# Substitutions in a minibinder against an Asp23/Gls24 family protein

The target was an Asp23/Gls24 family envelope stress response protein from Coriobacteriales.

Target sequence: MADDIQIDGFSISNNVLASIVTVAAEKVDGVAYVNGHNVATSLITMFTARPTVTDDTVTCEVMDGKLDITLPVAVFFGFTFPEVAEDIREAVCEAIETQVGVGVNAVNIRIDDLIFPKE

Starting binder sequence: SKKYSLDEKIEKNLEGAVEADKNGDEEKEELSLLQFRDNYAYIVKYKKGKEKKALKIFLKEYKKSSKRLKKRLVRALIEAINLAQ

Here is the predicted structure of the unmutated complex.
Amino acid sequence: MADDIQIDGFSISNNVLASIVTVAAEKVDGVAYVNGHNVATSLITMFTARPTVTDDTVTCEVMDGKLDITLPVAVFFGFTFPEVAEDIREAVCEAIETQVGVGVNAVNIRIDDLIFPKE
Amino acid sequence: SKKYSLDEKIEKNLEGAVEADKNGDEEKEELSLLQFRDNYAYIVKYKKGKEKKALKIFLKEYKKSSKRLKKRLVRALIEAINLAQ
């Protein structure tokens, strides 16, 4: 995810795009966290040999001047997926369009974990 | 069976998995979990209004489950959600 993305004749960092997407998605009710974009998580992965940043992280690809975004997320149990997914997609699309100025073609949401009450 | 509602199917799948785990019947446990996965994926993809009730049934059977079965139930639920996409 360290490679720059070329879009509309300019270059933007994958890390910048991932940060924008992560912040937007994590504001959505029902989302616990976006996987692979947390400094504390990265330190824990390095210490425990658990991959976080390289395998299960936000990816962005360009198709016809628009972004295809894939998000691995952990969601709280009890929220319906279609509603959470719709809310994530809306938040991510708005953040990218507002802060980057490009359109979003797709937001593909992958559930990596469910957070249960009382563990 | 097409005579059972989706909620009844979900309940039967999960009850079957819990009972199979108690009896040490690994083959029935796995079949029950696969059937649950497929039925829940169908709910997520095509029956948006039924997801909340299915999750209530899931939580009820999850709480009864052994620590081992809990992990398999969660994996099956996650797989169902991702399959529905």

Every structure described here, and every gain, loss or lack of change in binding, is a computational estimate and not a measurement.

## 1. E51W

In the starting design, the first incumbent, binder E51 in helix 3 lay against target T80 and hydrogen-bonded to the backbone of target F81. Applied to this design, E51W was predicted to disfavor binding strongly. The variant could not be placed reliably on the target. Tryptophan is bulky and cannot accept a hydrogen bond as a carboxylate does, so it probably suited this stretch of backbone poorly.

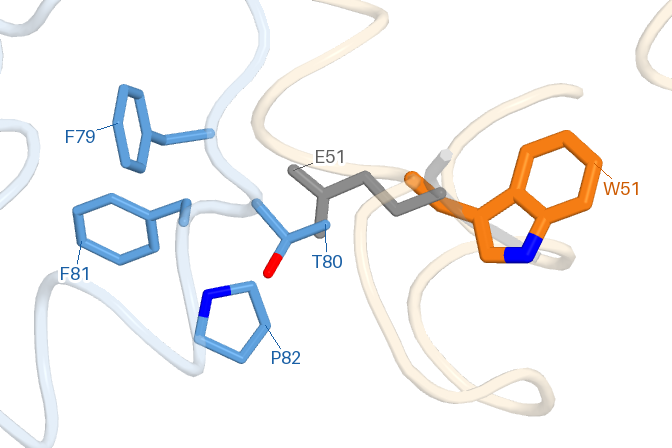
E51W laid onto the earlier design's pose near target T80 and F81, with the old side chain gray, the new one orange and target residues blue. Dashes in these pictures mark polar contacts in a single prediction; a bond that most other predictions lack is treated as absent in the text.

## 2. L55Y

Binder L55, one turn along helix 3, rested on target loop residues F77 and G78. For predicted binding, L55Y was highly detrimental. No dependable bound arrangement emerged. Glycine lets a neighbor come close to the main chain, and a rigid tyrosine ring may have been too large for that space.

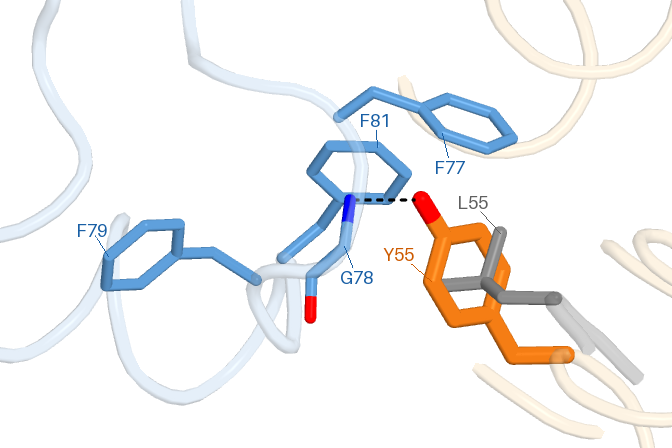
L55Y beside target F77, G78, F79 and F81.

## 3. E51N

E51N put a shorter, neutral amide in place of the glutamate that met target T80 and the F81 backbone. With this substitution, the binder was expected to bind far more loosely, and its position on the target became uncertain. Asparagine can form hydrogen bonds, but it may have lacked the reach or charge to stand in for glutamate.

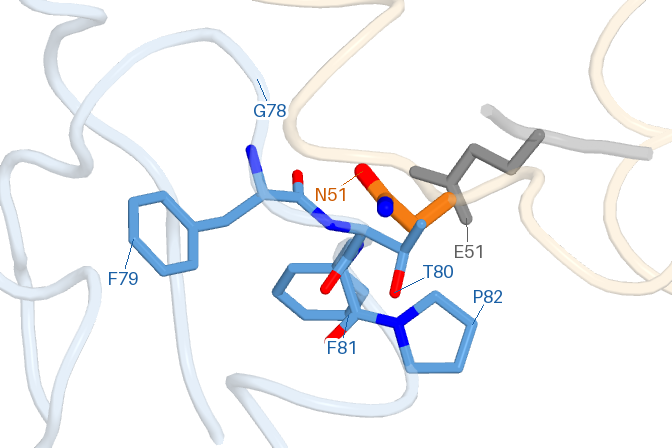
E51N laid onto the earlier design's pose, near target residues G78 through P82.

## 4. K48E

Binder K48, in helix 3, touched target P82 and E83. Applied to the incumbent, the charge reversal K48E was computed to be roughly binding-neutral, and it was not kept. The glutamate made no persistent contact with the target. Since little changed, the lysine's contacts probably contributed little, despite the acidic residue nearby.

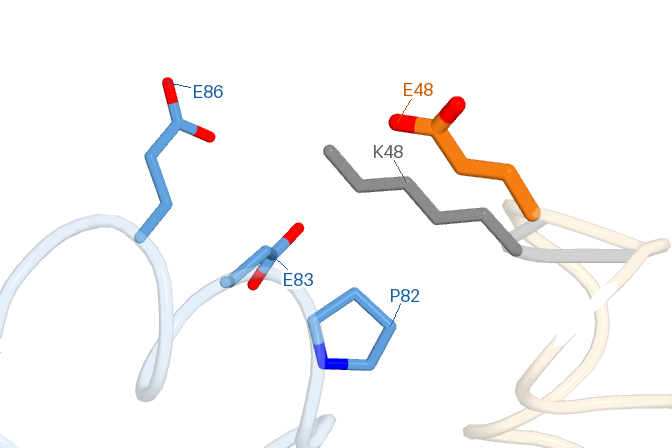
K48E near target P82, E83 and E86.

## 5. V74Y

Binder V74, in helix 4, made a nonpolar contact with target F116. For modelled binding, V74Y was detrimental. The variant had no well-defined pose. An aromatic neighbor can look like an invitation to add another ring, but a space that fitted valine may not have had room for one.

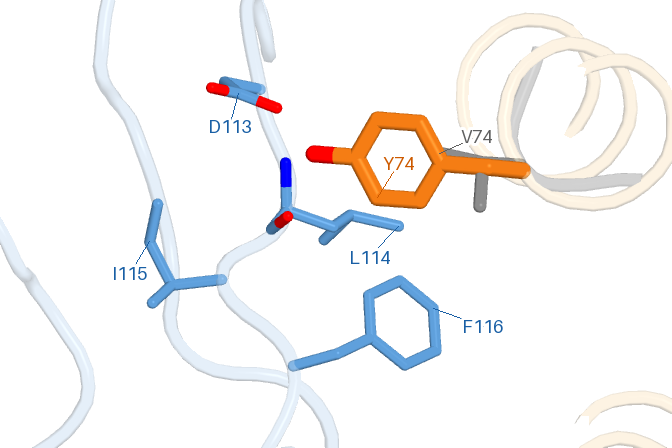
V74Y laid onto the earlier design's pose, near target D113, L114, I115 and F116.

## 6. E51A

E51A cut back to a methyl group the binder side chain that touched target T80 and bonded to the F81 backbone. The resulting binder was predicted to hold the target more loosely. Its placement was again unreliable, although the penalty was smaller than with tryptophan or asparagine. Alanine is unlikely to crowd anything, which suggested that the glutamate itself was doing useful work.

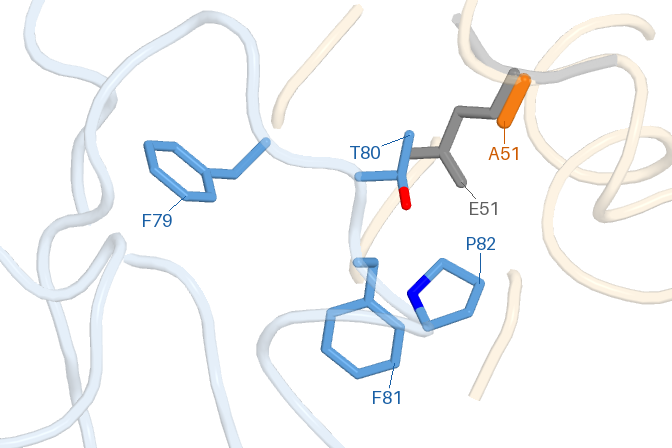
E51A near target F79, T80, F81 and P82.

## 7. E51K

E51K offered target T80 and the F81 backbone a long, positively charged side chain in place of the binder's glutamate. Applied to the incumbent, it was predicted to disfavor binding heavily. No trustworthy complex was obtained. Lysine has the reach but cannot accept a hydrogen bond from a backbone NH. Together, the substitutions at this position pointed to a need for both length and an acceptor.

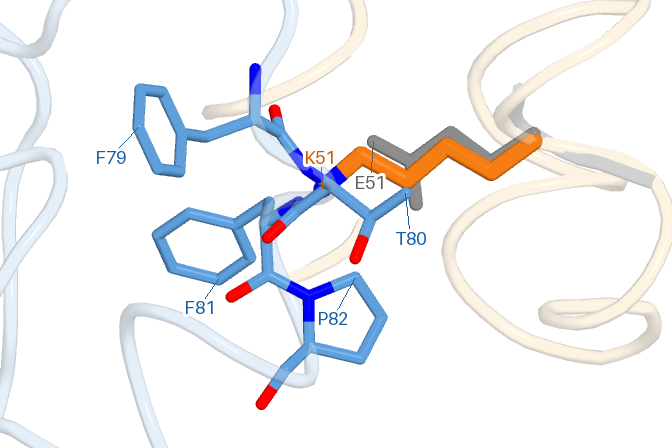
E51K laid onto the earlier design's pose, near target F79, T80, F81 and P82.

## 8. L77Y

Binder L77, in helix 4, sat against target F77 and L114. For computed binding, L77Y was severely detrimental, and the binder's location could no longer be assigned with confidence. A likely reason is that tyrosine pushed both extra bulk and a polar hydroxyl into a close-fitting hydrophobic patch.

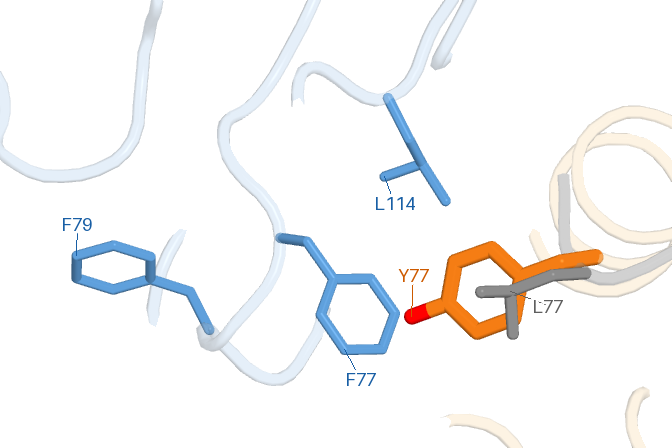
L77Y among target F77, F79 and L114.

## 9. N82Q

Binder N82, near the end of helix 4, touched target strand residue I111 and hydrogen-bonded to its backbone. Once N82Q was introduced, the binder was expected to bind more loosely. The modelling did not settle on a bound position. Glutamine keeps the amide but adds a methylene, which may have put it out of register with the strand.

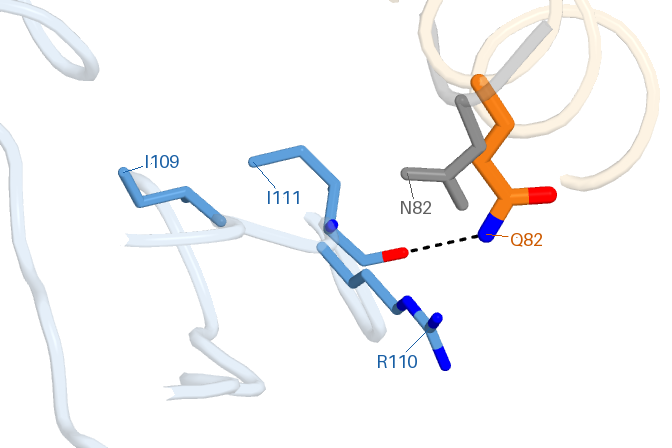
N82Q beside target I109, R110 and I111.

## 10. Q85I

Q85, the binder's C-terminal residue, leaned on target F81 and hydrogen-bonded to the backbone of target I109. Applied to the incumbent, Q85I was predicted to favor binding, and this variant became the new incumbent.

The isoleucine nestled among target P82, A85, I109 and I111, while its own backbone hydrogen-bonded to target R89. Elsewhere, binder L55 gained contact with target F81, binder V44 lost its contact with that ring, and binder E51 and K52 lost their hydrogen bonds to the backbone of target F81 and G78. Filling the nonpolar site between the target's helix and strand apparently outweighed those losses. The E51 bond was thus not indispensable in every setting.

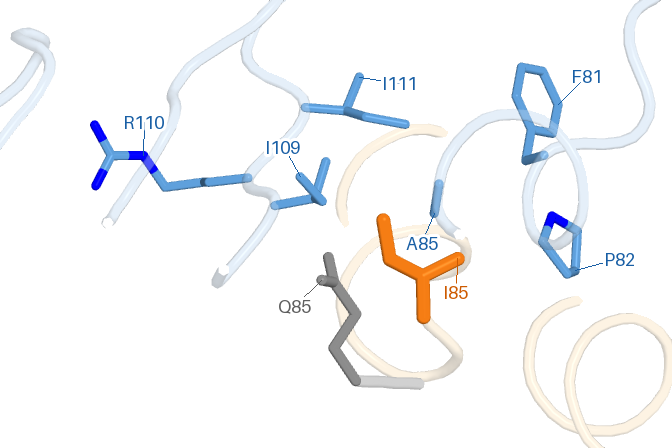
Q85I among target F81, P82, A85, I109, R110 and I111.

## 11. I85L

The incumbent's I85 touched target P82, A85, I109 and I111, with a backbone bond to target R89. For predicted binding, I85L was detrimental. Leucine still reached A85, I109 and I111 but lost P82 and the R89 bond, and binder L55 parted from target F81. Because these side chains are isomers, shape was the likely cause, with branching next to the backbone fitting better.

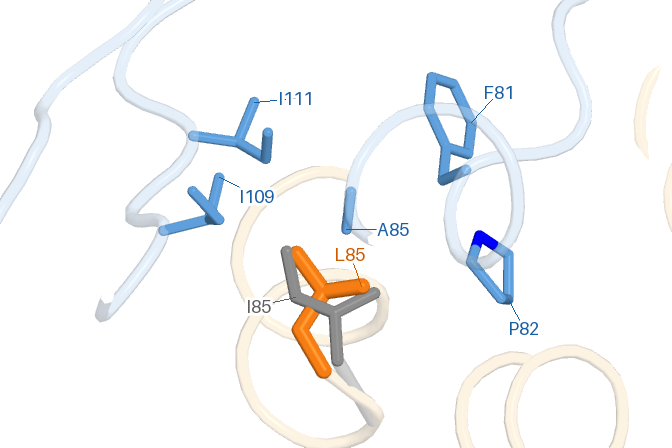
I85L among target F81, P82, A85, I109 and I111.

## 12. L77F

L77F placed a ring with no hydroxyl where the binder's leucine met target F77 and L114. With it, the binder was computed to bind more loosely.

The phenylalanine kept both neighbors and added target F81, while binder I78 and I81 gained contact with target I111. However, binder L55, F58 and I81 lost their contacts with target F81, F116 and L114, respectively. The ring seems to have made room at the expense of the surrounding fit, consistent with bulk also having been a problem for tyrosine.

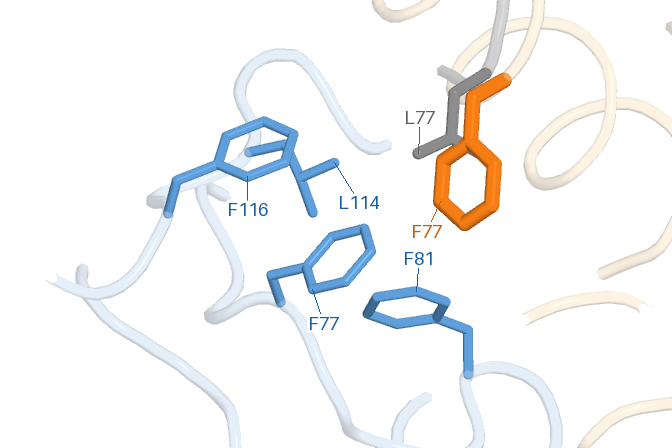
L77F among target F77, F81, L114 and F116.

## 13. K52Y

In the incumbent, binder K52 in helix 3 only grazed target G78 and T80. Applied here, K52Y was predicted to disfavor binding sharply, leaving no reliable pose. Such light contacts did not explain so large a loss, though a rigid ring may have crowded a loop that flexible lysine could avoid.

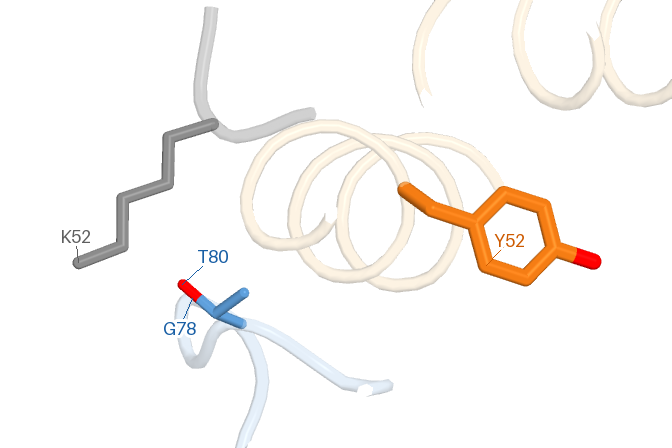
K52Y laid onto the earlier design's pose, near target G78 and T80.

## 14. N82E

Binder N82 now lay against target R110 as well as I111, and still bonded to the I111 backbone. For modelled binding, N82E was highly detrimental. The variant found no convincing position, despite the prospect of pairing with the arginine. Glutamate shares glutamine's extra length and also lacks the amide's hydrogen-bond donor, which may explain its larger penalty.

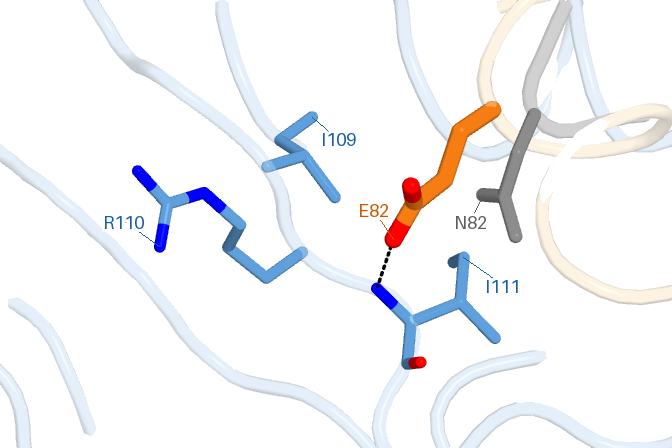
N82E beside target I109, R110 and I111.

## 15. I85H

I85H put an imidazole ring where the binder's isoleucine met target P82, A85, I109 and I111 and bonded through its backbone to R89. This variant was expected to hold the target less tightly.

Histidine merely brushed target R89 and I109. Binder L55 lost target F81, and binder I81 lost target L114. Binder K48 regained target P82, and binder E51 and K52 recovered their bonds to the target backbone, but this evidently did not compensate. The flat, polar ring probably filled the nonpolar site poorly.

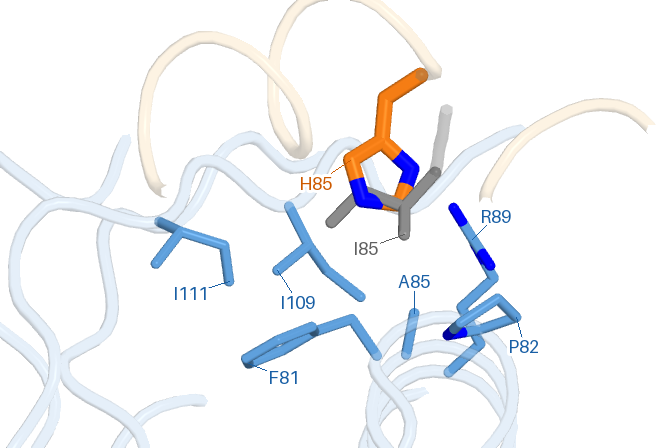
I85H near target F81, P82, A85, R89, I109 and I111.

## 16. I78N

Binder I78, in helix 4, covered target strand residues D113 and L114. Applied to the incumbent, I78N was predicted to disfavor binding strongly. The bound arrangement became uncertain. Asparagine offers little hydrophobic surface and is a weaker helix former, so it may have undermined both the contact and the helix presenting it.

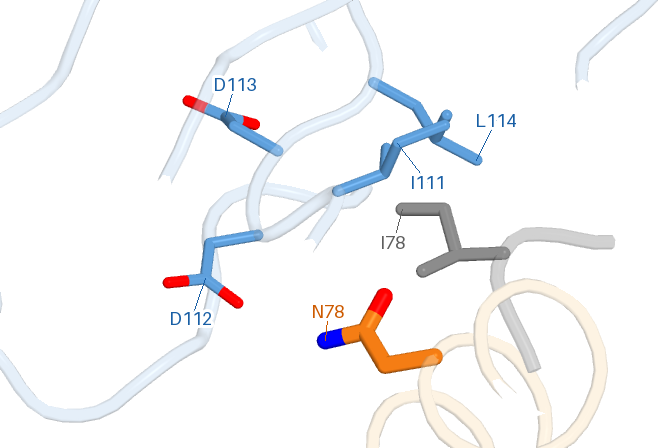
I78N beside target I111, D112, D113 and L114.

## 17. Y62H

Binder Y62, in helix 3, rested against target F116. For computed binding, Y62H was detrimental. Histidine kept no steady hold on the target, and a new salt bridge between binder K48 and target E83 did not make up the difference. The smaller, more polar ring presumably could not cover F116 as tyrosine had.

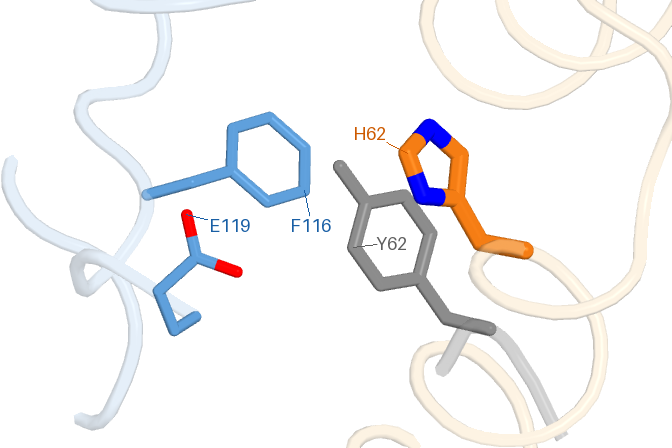
Y62H near target F116 and E119.

## 18. L55Q

The incumbent's L55 touched target F77, G78 and F81. Once L55Q was introduced, the binder was predicted to bind more tightly, and the variant, now Q85I/L55Q, became the incumbent.

Glutamine stayed against F77 and G78 and added a hydrogen bond to the backbone of target F79. Binder E51 and K52 regained their bonds to the backbone of target F81 and G78. Contact with target P82 returned at binder K48 and disappeared at binder I85. A slender side chain with a polar tip could apparently satisfy the loop's backbone as leucine could not, without tyrosine's bulk.

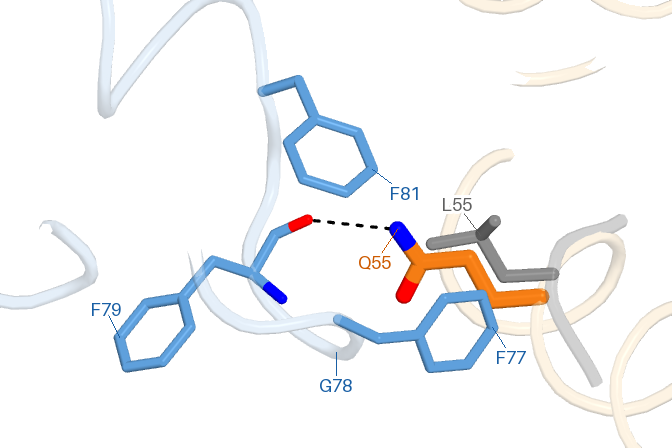
L55Q beside target F77, G78, F79 and F81.

## 19. F58E

Binder F58, in helix 3, contacted the rings of target F77 and F116. Applied to the incumbent, F58E was predicted to favor binding, and it was carried forward.

Glutamate retained only the F77 contact. Binder L59 and L77 both picked up target F116, although L77 let go of target F77, and binder E51 gained contact with target T80. Removing the ring may have let the leucines close around F116. No salt bridge appeared at E58, so the contacts gave no clear role to its charge.

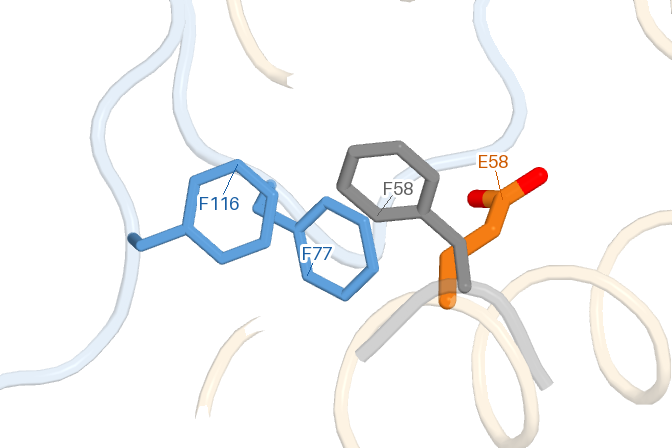
F58E near target F77 and F116.

## The final design and what the target wants

The best design overall was Q85I/L55Q/F58E. Its predicted binding was far better than that of the start, and its interface was modelled with confidence.

Final binder sequence: SKKYSLDEKIEKNLEGAVEADKNGDEEKEELSLLQFRDNYAYIVKYKKGKEKKAQKIELKEYKKSSKRLKKRLVRALIEAINLAI

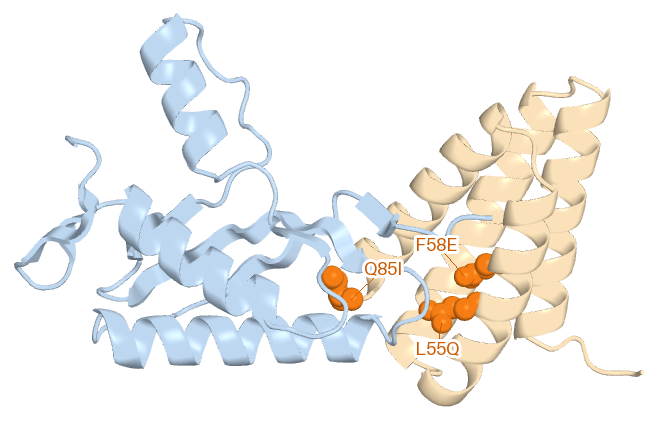
The whole final complex, with the target pale blue, the binder pale orange and the side chains that differ from the start as orange spheres.

The predictions favored an aliphatic face on binder helix 4, where V74, L77, I78 and I81 together covered target F81, I111, L114 and F116. At the binder's C-terminus, isoleucine was preferred to glutamine, leucine and histidine, lying among target F81, A85, I109 and I111. From helix 3, binder Y62 and L59 helped cover target F116, and tyrosine did better than histidine at position 62. Binder position 58 did better with glutamate than phenylalanine, despite its aromatic surroundings.

Where the target exposed its backbone, the predictions favored polar side chains of matching reach: binder E51 for target F81, binder Q55 for target F79, and binder N82 for target I111. Binder position 48 tolerated a charge reversal. Binder K70 formed a salt bridge with target E119 in the final model, but its contribution was never tested.

The predictions argued against new aromatic rings at binder positions 51, 52, 55, 74, 77 and 85, against asparagine at 78, against shortening E51 or reversing its charge, and against lengthening N82. Overall, they favored closely fitted nonpolar side chains with well-placed hydrogen bonds to the target's backbone.